The target was the flagellar protein FlgN from Shewanella.

Target sequence: MTNLSHLLSSQHTVLTELKAVISQETKALQSQDADTLLSLASTKATLLDSLKHNDEIIATQPDKSTLKTDATLSQQVSEAKALLAECQQLNAENESLIELSLASLNRFSQALQVSRNSASLTYDEKGRTSSISSLGNNLSA

Starting binder sequence: MSKEKEELLKFIDKEGIKMIRKFSKKNDIGIDEAIDEVKINVKGWLYITSTLKDFKIIFNEDEE

The two are predicted to dock like this:
Amino acid sequence: MTNLSHLLSSQHTVLTELKAVISQETKALQSQDADTLLSLASTKATLLDSLKHNDEIIATQPDKSTLKTDATLSQQVSEAKALLAECQQLNAENESLIELSLASLNRFSQALQVSRNSASLTYDEKGRTSSISSLGNNLSA
Amino acid sequence: MSKEKEELLKFIDKEGIKMIRKFSKKNDIGIDEAIDEVKINVKGWLYITSTLKDFKIIFNEDEE
Repeated sequence: MTNLSHLLSSQHTVLTELKAVISQETKALQSQDADTLLSLASTKATLLDSLKHNDEIIATQPDKSTLKTDATLSQQVSEAKALLAECQQLNAENESLIELSLASLNRFSQALQVSRNSASLTYDEKGRTSSISSLGNNLSA
Repeated sequence: MSKEKEELLKFIDKEGIKMIRKFSKKNDIGIDEAIDEVKINVKGWLYITSTLKDFKIIFNEDEE
């Protein structure tokens, strides 16, 4: 009987942590904190894996029909769904910024490839291209 | 293009450069390698973000 309640409590913990991570993600996007963003992305992936894993465990419980008939379990399910919806709402606000960040990195990658192609025709030692120095000035300055 | 969108794009480009520079220094790798590694991480980040967008709690699927 309490196994489902324990599993739902674990899901609530994961969802609460996920909401906190997504909120920190928003702040890190606003504050130009690149190291924090990479760390948060890793933590987010771990939490999402936990969310999926716990959901699958709950779905295979022999007494899962009590999720609808037991008042306490039904309340825990409603709370988990509400937390998930909050996470998804916050997440959607950040998604467009993440997509723009990837597009920016793709532009940097293309600019670097064009610069290297111009320089590499005369040179094949690592890291020694004069064309890349203007891109490198932006990156190293 | 709107002024707000242009400012957002400039901000994102500036932050991308900072992220690459920090990653390059922290891991003692060249700028080329840093760009590639950061792109892999951002692609994974986007995948996780997109996965959460569509996530549904399986154990209560008879809704709808």

All structures and binding effects described here are model predictions, and experiments could show otherwise.

The first design changed the starting binder, the initial template, by L9P and D32L. Binder Leu9 had rested against target Leu100, and binder Asp32 had formed a salt bridge with target Arg116. Together the changes were predicted to impair binding, and they were dropped. No reliable complex was obtained. Proline may have disturbed the first helix, and leucine could not keep the charge pairing.

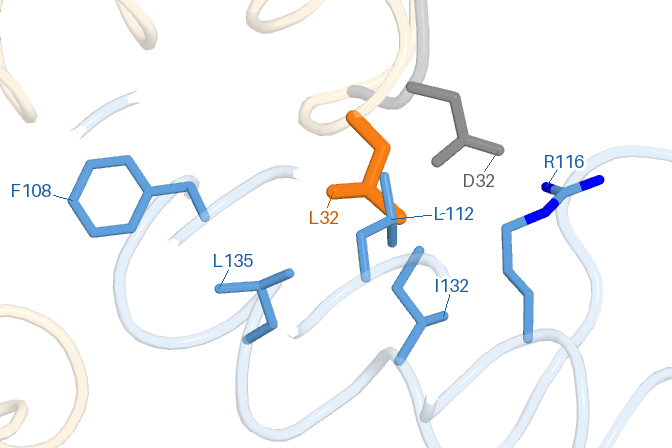
D32L, overlaid on the template's pose near target Phe108, Leu112 and Arg116, with the old side chain gray, the new one orange and target residues blue. Only one of the repeated predictions is pictured each time, with dashes for its possible hydrogen bonds; a bond that most other predictions lack is treated as absent in the text.

The next design combined I17S and L52T. Binder Ile17 had contacted target Phe108 and Leu139, while binder Leu52 lay among target Leu18, Leu48, Gln88 and Asn91. Predicted affinity fell below the template's, and the pair was discarded. The binding mode became uncertain, perhaps because smaller, polar side chains covered these largely hydrophobic patches poorly.

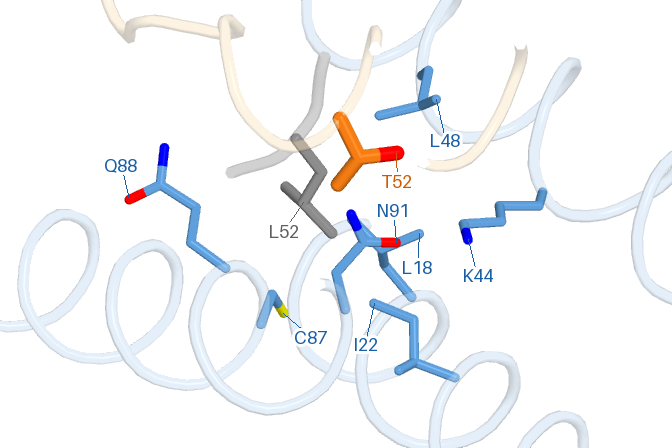
L52T near target Leu18, Leu48, Gln88 and Asn91.

I35E and F59L followed. Binder Ile35 had met target Phe108, Ser109 and Leu112, and binder Phe59 had reached target Leu8, Ile58, Leu67 and Val77. The target was expected to be bound less well, so the template stood. The model could not place this binder with confidence. A carboxylate beside nonpolar residues, or the loss of the large ring, could have been responsible.

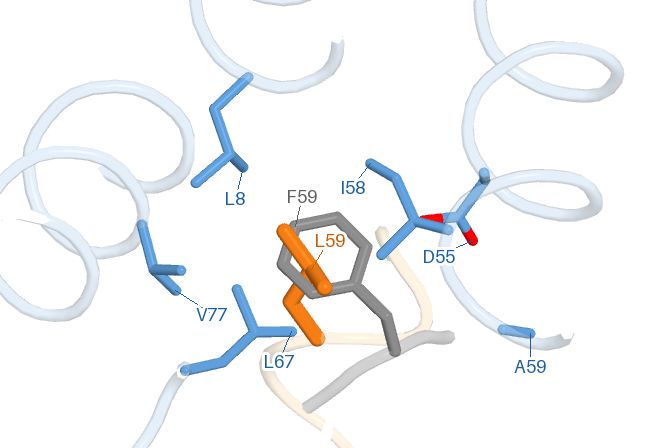
F59L near target Leu8, Ile58, Leu67 and Val77.

L9Q alone replaced the first-helix leucine that lay against target Leu100. The prediction placed this design above the template, and it became the new template. Binder Gln9 kept the Leu100 contact and added a hydrogen bond to target Ser104. The position apparently suited a side chain with a nonpolar stem and a polar tip.

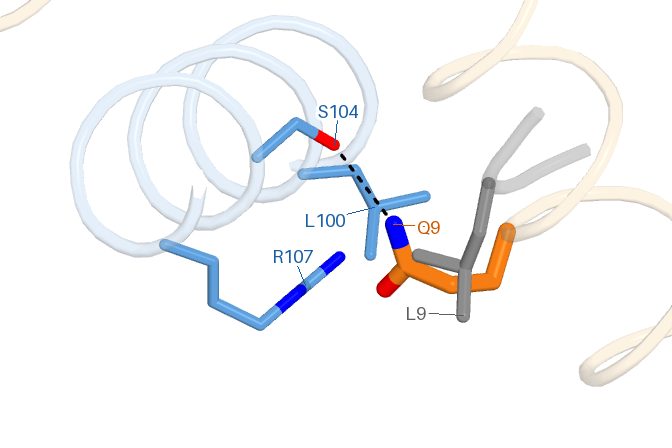
L9Q near target Leu100, Ser104 and Arg107.

I12K was then paired with I48A. Binder Ile12 had touched target Leu100 and Ser101, and binder Ile48 had touched target Ala41 and Lys44. The changes greatly weakened predicted binding and were not kept. No dependable pose emerged. Lysine may have brought charge into a sheltered site, and alanine may have left a gap.

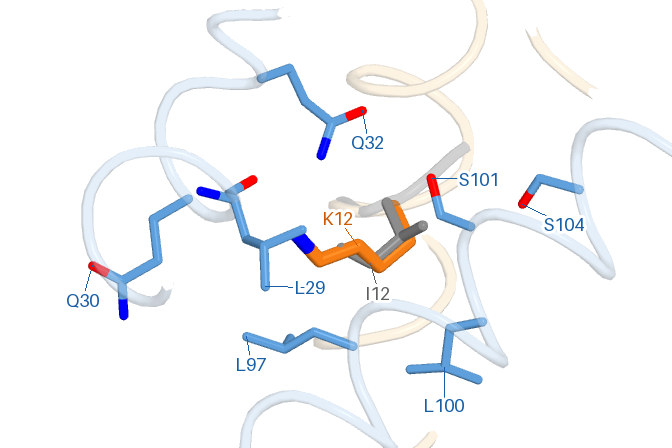
I12K, overlaid on the template's pose near target Gln32, Leu100 and Ser101.

K53Y replaced a second-helix lysine that formed a salt bridge with target Glu95. The binder showed a loss in predicted affinity, and Lys53 stayed. Binder Tyr53 hydrogen-bonded to target Asn91 and the backbone of Gln88 and Ala92. These bonds apparently did not offset losing the salt bridge, the contact of binder Leu52 with target Leu18, and the backbone bond from binder Phe55 to target Gln88.

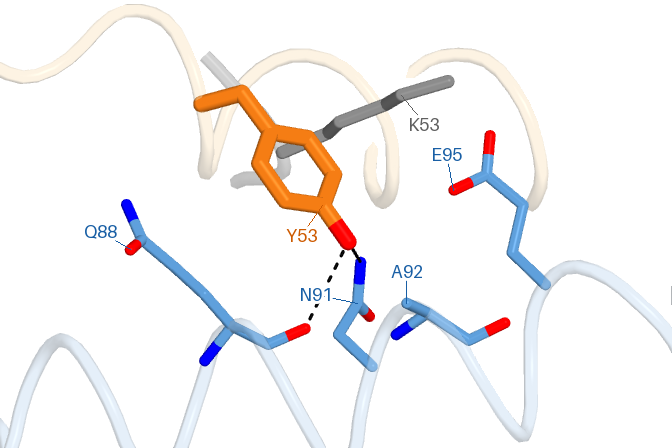
K53Y near target Gln88, Asn91, Ala92 and Glu95.

D13M replaced a first-helix aspartate that hydrogen-bonded to target Ser104 and paired with target Arg107. The target was predicted to be bound far worse, and the change was rejected. The complex could no longer be modelled reliably. Methionine could supply neither interaction, which suggested that this polar site helped anchor the helix.

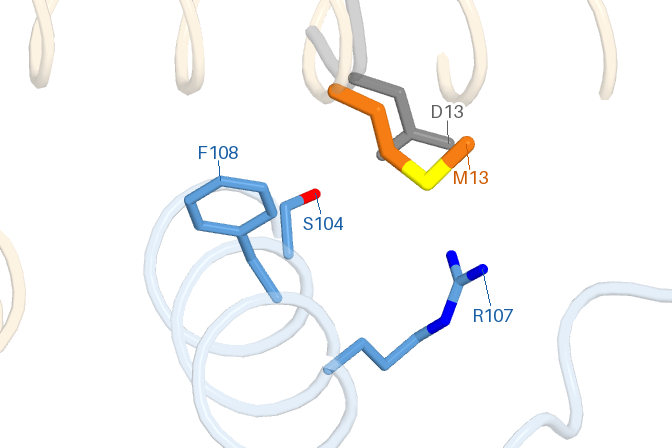
D13M near target Ser104, Arg107 and Phe108.

The next design carried L46K and F55I. Binder Leu46 had contacted target Ile98. Binder Phe55, in the loop after the second helix, had lain against target Leu51, Lys52 and Leu84, with a backbone hydrogen bond to Gln88. The model ranked the design above the template, and both changes were carried forward. Binder Lys46 formed a salt bridge with target Glu99, while binder Ile55 kept the phenylalanine's contacts. The added charge pair was a plausible cause, although neither change was tested alone.

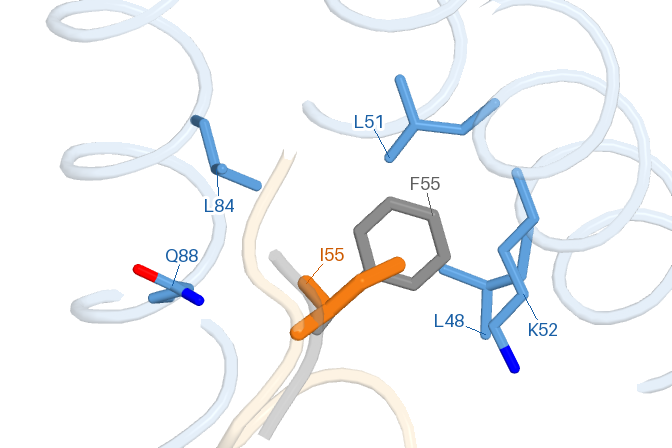
F55I near target Leu51, Lys52, Leu84 and Gln88.

G16A and W45Y came next. Binder Gly16 had only grazed target Gln32 and Phe108, whereas binder Trp45 rested against target Leu29 and Leu37. The pair was expected to impair binding severely and was dropped. Binder Ala16 made little contact. Binder Tyr45 left target Leu29, lay against Leu37, Leu38 and Ala41, and hydrogen-bonded to the target backbone. The smaller ring may have fitted less well, but the contacts did not explain so large a loss.

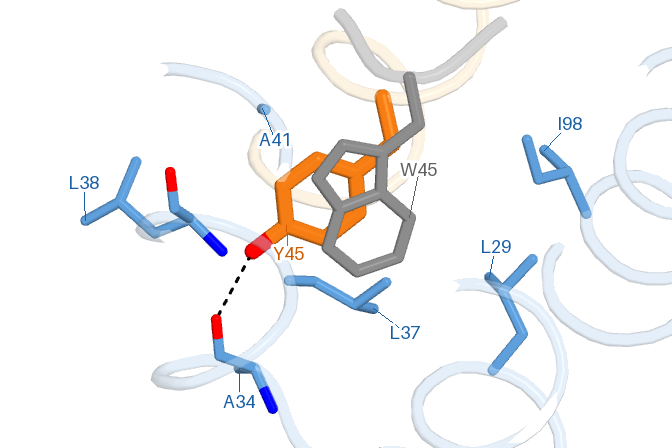
W45Y near target Leu29, Ala34, Leu37, Leu38 and Ala41.

K39R was combined with I48M, both in the second helix. Binder Lys39 had lain along target Leu105 and hydrogen-bonded to Asn106, and binder Ile48 had met target Ala41 and Lys44. Computed affinity dropped, leaving the template unchanged. Binder Arg39 bonded to target Asn106 and Ser109 but left Leu105, and binder Met48 shifted to target Ala45. Binder Gln9 and Leu52 also lost interactions, so the new side chains may have unsettled the wider fit.

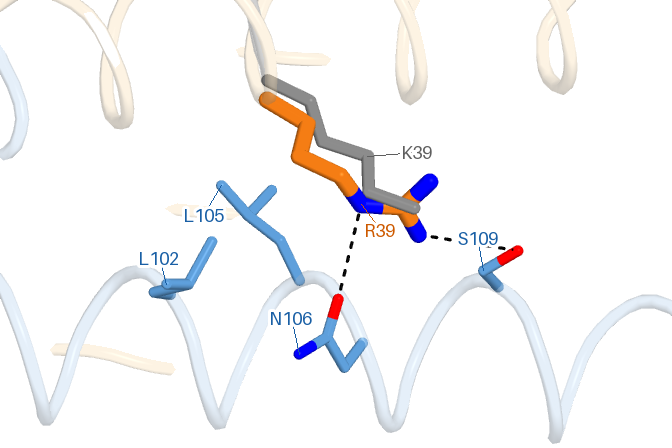
K39R near target Leu105, Asn106 and Ser109.

F11L and E15K altered the first helix, where binder Phe11 had brushed target Gln30 and binder Glu15 had contacted target Gln32. The target was expected to be bound better, and this design became the template. Binder Leu11 remained peripheral, while binder Lys15 met both Ser31 and Gln32 of the target. Lysine's longer reach may have helped, but the contacts changed little and the two effects could not be separated.

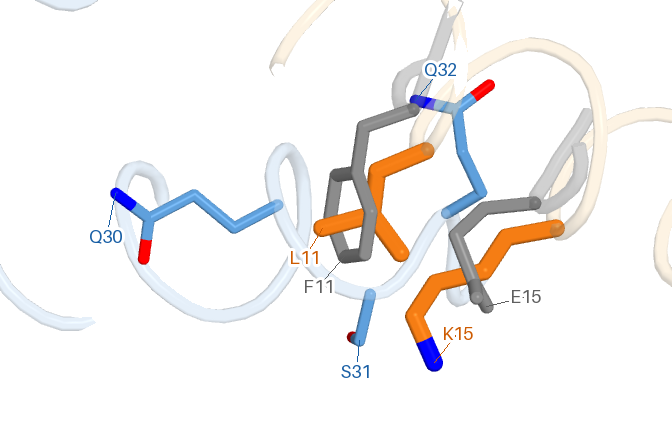
E15K and F11L near target Gln30, Ser31 and Gln32.

G16A was then tried with F23K. Binder Gly16 had made only marginal contact with target Gln32 and Phe108, and binder Phe23 had no consistent target partner. The prediction put this design far below the template, which was retained. Neither new side chain engaged the target appreciably, and binder Lys5, Gln9 and Ile12 each lost a contact. Both designs containing Ala16 fared very poorly, suggesting that even a methyl group shifted the helix, although G16A was never isolated.

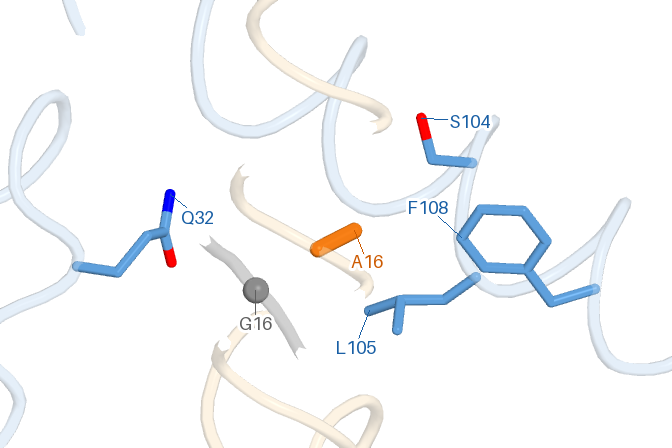
G16A near target Gln32, Ser104, Leu105 and Phe108.

Another design joined W45Y to the reversion I55F. Binder Trp45 had contacted target Leu29 and Leu37, and binder Ile55 had contacted target Leu51, Lys52 and Leu84. The changes were predicted to weaken binding and were discarded. Binder Phe55 reproduced the isoleucine's contacts. Binder Tyr45 hydrogen-bonded to target Glu25 and touched Leu37, Ala41 and Ile98, but again missed Leu29. This was consistent with a preference for tryptophan, though the reversion may have contributed.

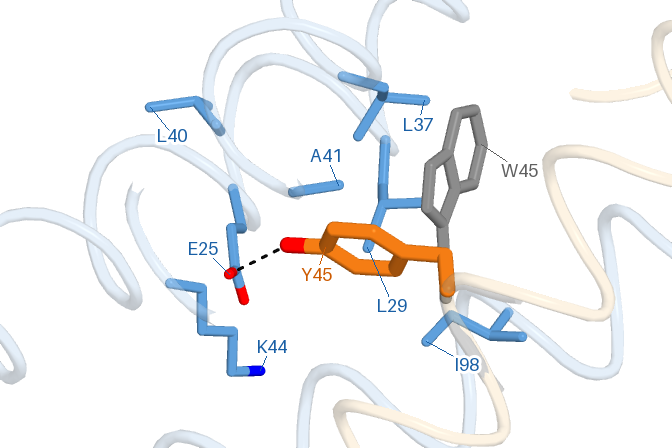
W45Y near target Glu25, Leu29, Leu37, Ala41 and Ile98.

M19E was paired with I58F. Binder Met19 had lain against target Gln32 and Ala34, and binder Ile58, in the loop, had made a backbone hydrogen bond to target Asp55. The binder lost predicted affinity relative to the template, and neither change was kept. Binder Phe58 reached target Leu8, Ile58, Val77, Ala80 and Lys81 but gave up the backbone bond, and binder Glu19 lost target Ala34. The extra hydrophobic contact apparently did not compensate.

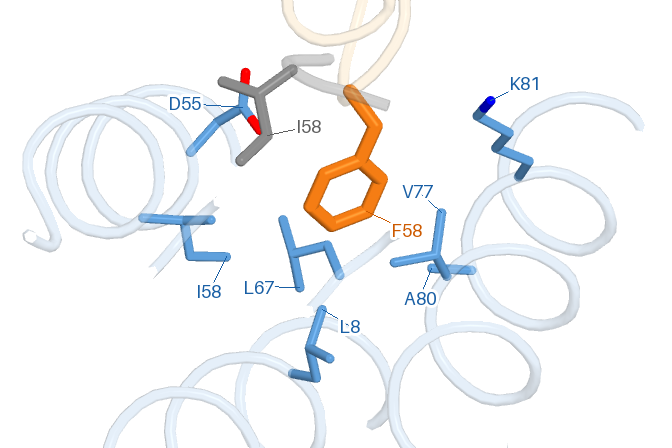
I58F near target Leu8, Asp55, Ile58, Val77 and Lys81.

M19E was also combined with F23K, replacing the binder methionine beside target Gln32 and Ala34 and the binder phenylalanine that lacked a regular partner. The target was predicted to be bound worse, so the template stood. Binder Glu19 only skimmed target Gln32, and binder Lys23 found no partner. Glutamate had lost the Ala34 contact in both designs, suggesting that methionine suited this site better.

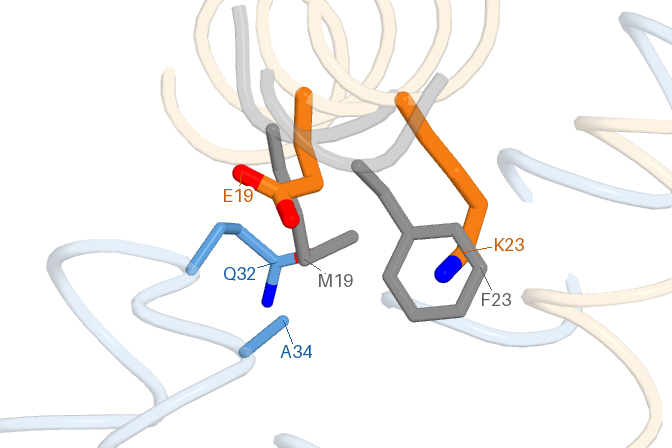
M19E and F23K near target Gln32 and Ala34.

N41Q lengthened a second-helix asparagine that had scarcely reached target Leu38. The model placed the design about level with the template, and the change was not adopted. Binder Gln41 only brushed target Ala34 and Leu38, as might be expected at the rim of the interface.

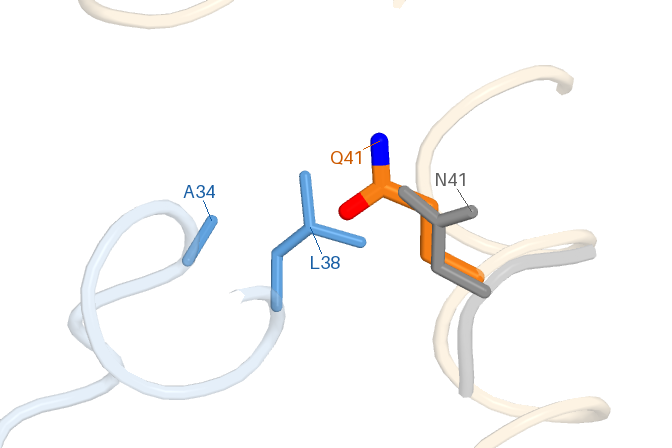
N41Q near target Ala34 and Leu38.

The best design carried L9Q, F11L, E15K, L46K and F55I. It was predicted to bind far better than the starting binder, with a confidently modelled interface.

Final binder sequence: MSKEKEELQKLIDKKGIKMIRKFSKKNDIGIDEAIDEVKINVKGWKYITSTLKDIKIIFNEDEE

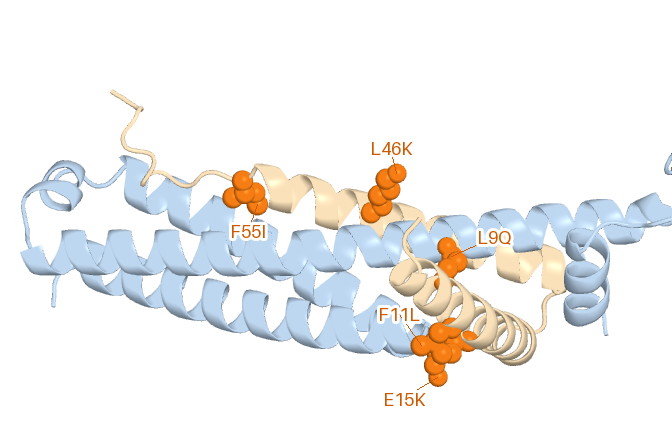
The final complex, with the target pale blue, the binder pale orange and side chains that differ from the start shown as orange spheres.

Overall, the predictions favored hydrophobic contacts bordered by matched polar groups. Binder Ile12, Ile17, Ile20, Ile35, Val38 and Val42 covered the target's helical stretch from Leu100 to Leu112. Binder Trp45 met target Leu29 and Leu37, while binder Ile48, Leu52, Ile55 and Phe59 extended the nonpolar surface, with backbone hydrogen bonds to target Gln88 and Asp55 holding this end of the chain. The clearest polar preferences were binder Asp13 beside target Ser104 and Arg107, and binder Gln9 beside target Leu100, both supported by single changes. The favored design also paired binder Asp32 with target Arg116 and binder Lys46 with target Glu99, and had lysine at binder positions 15, 39 and 53.

The predictions disfavored methionine at binder position 13 and tyrosine at 53. Evidence from paired changes, and therefore less certain, argued against charged or smaller residues at the hydrophobic positions, proline at 9, alanine at 16, glutamate at 19 and tyrosine at 45. Additional contacts were not favored when they came at the cost of existing salt bridges or backbone hydrogen bonds.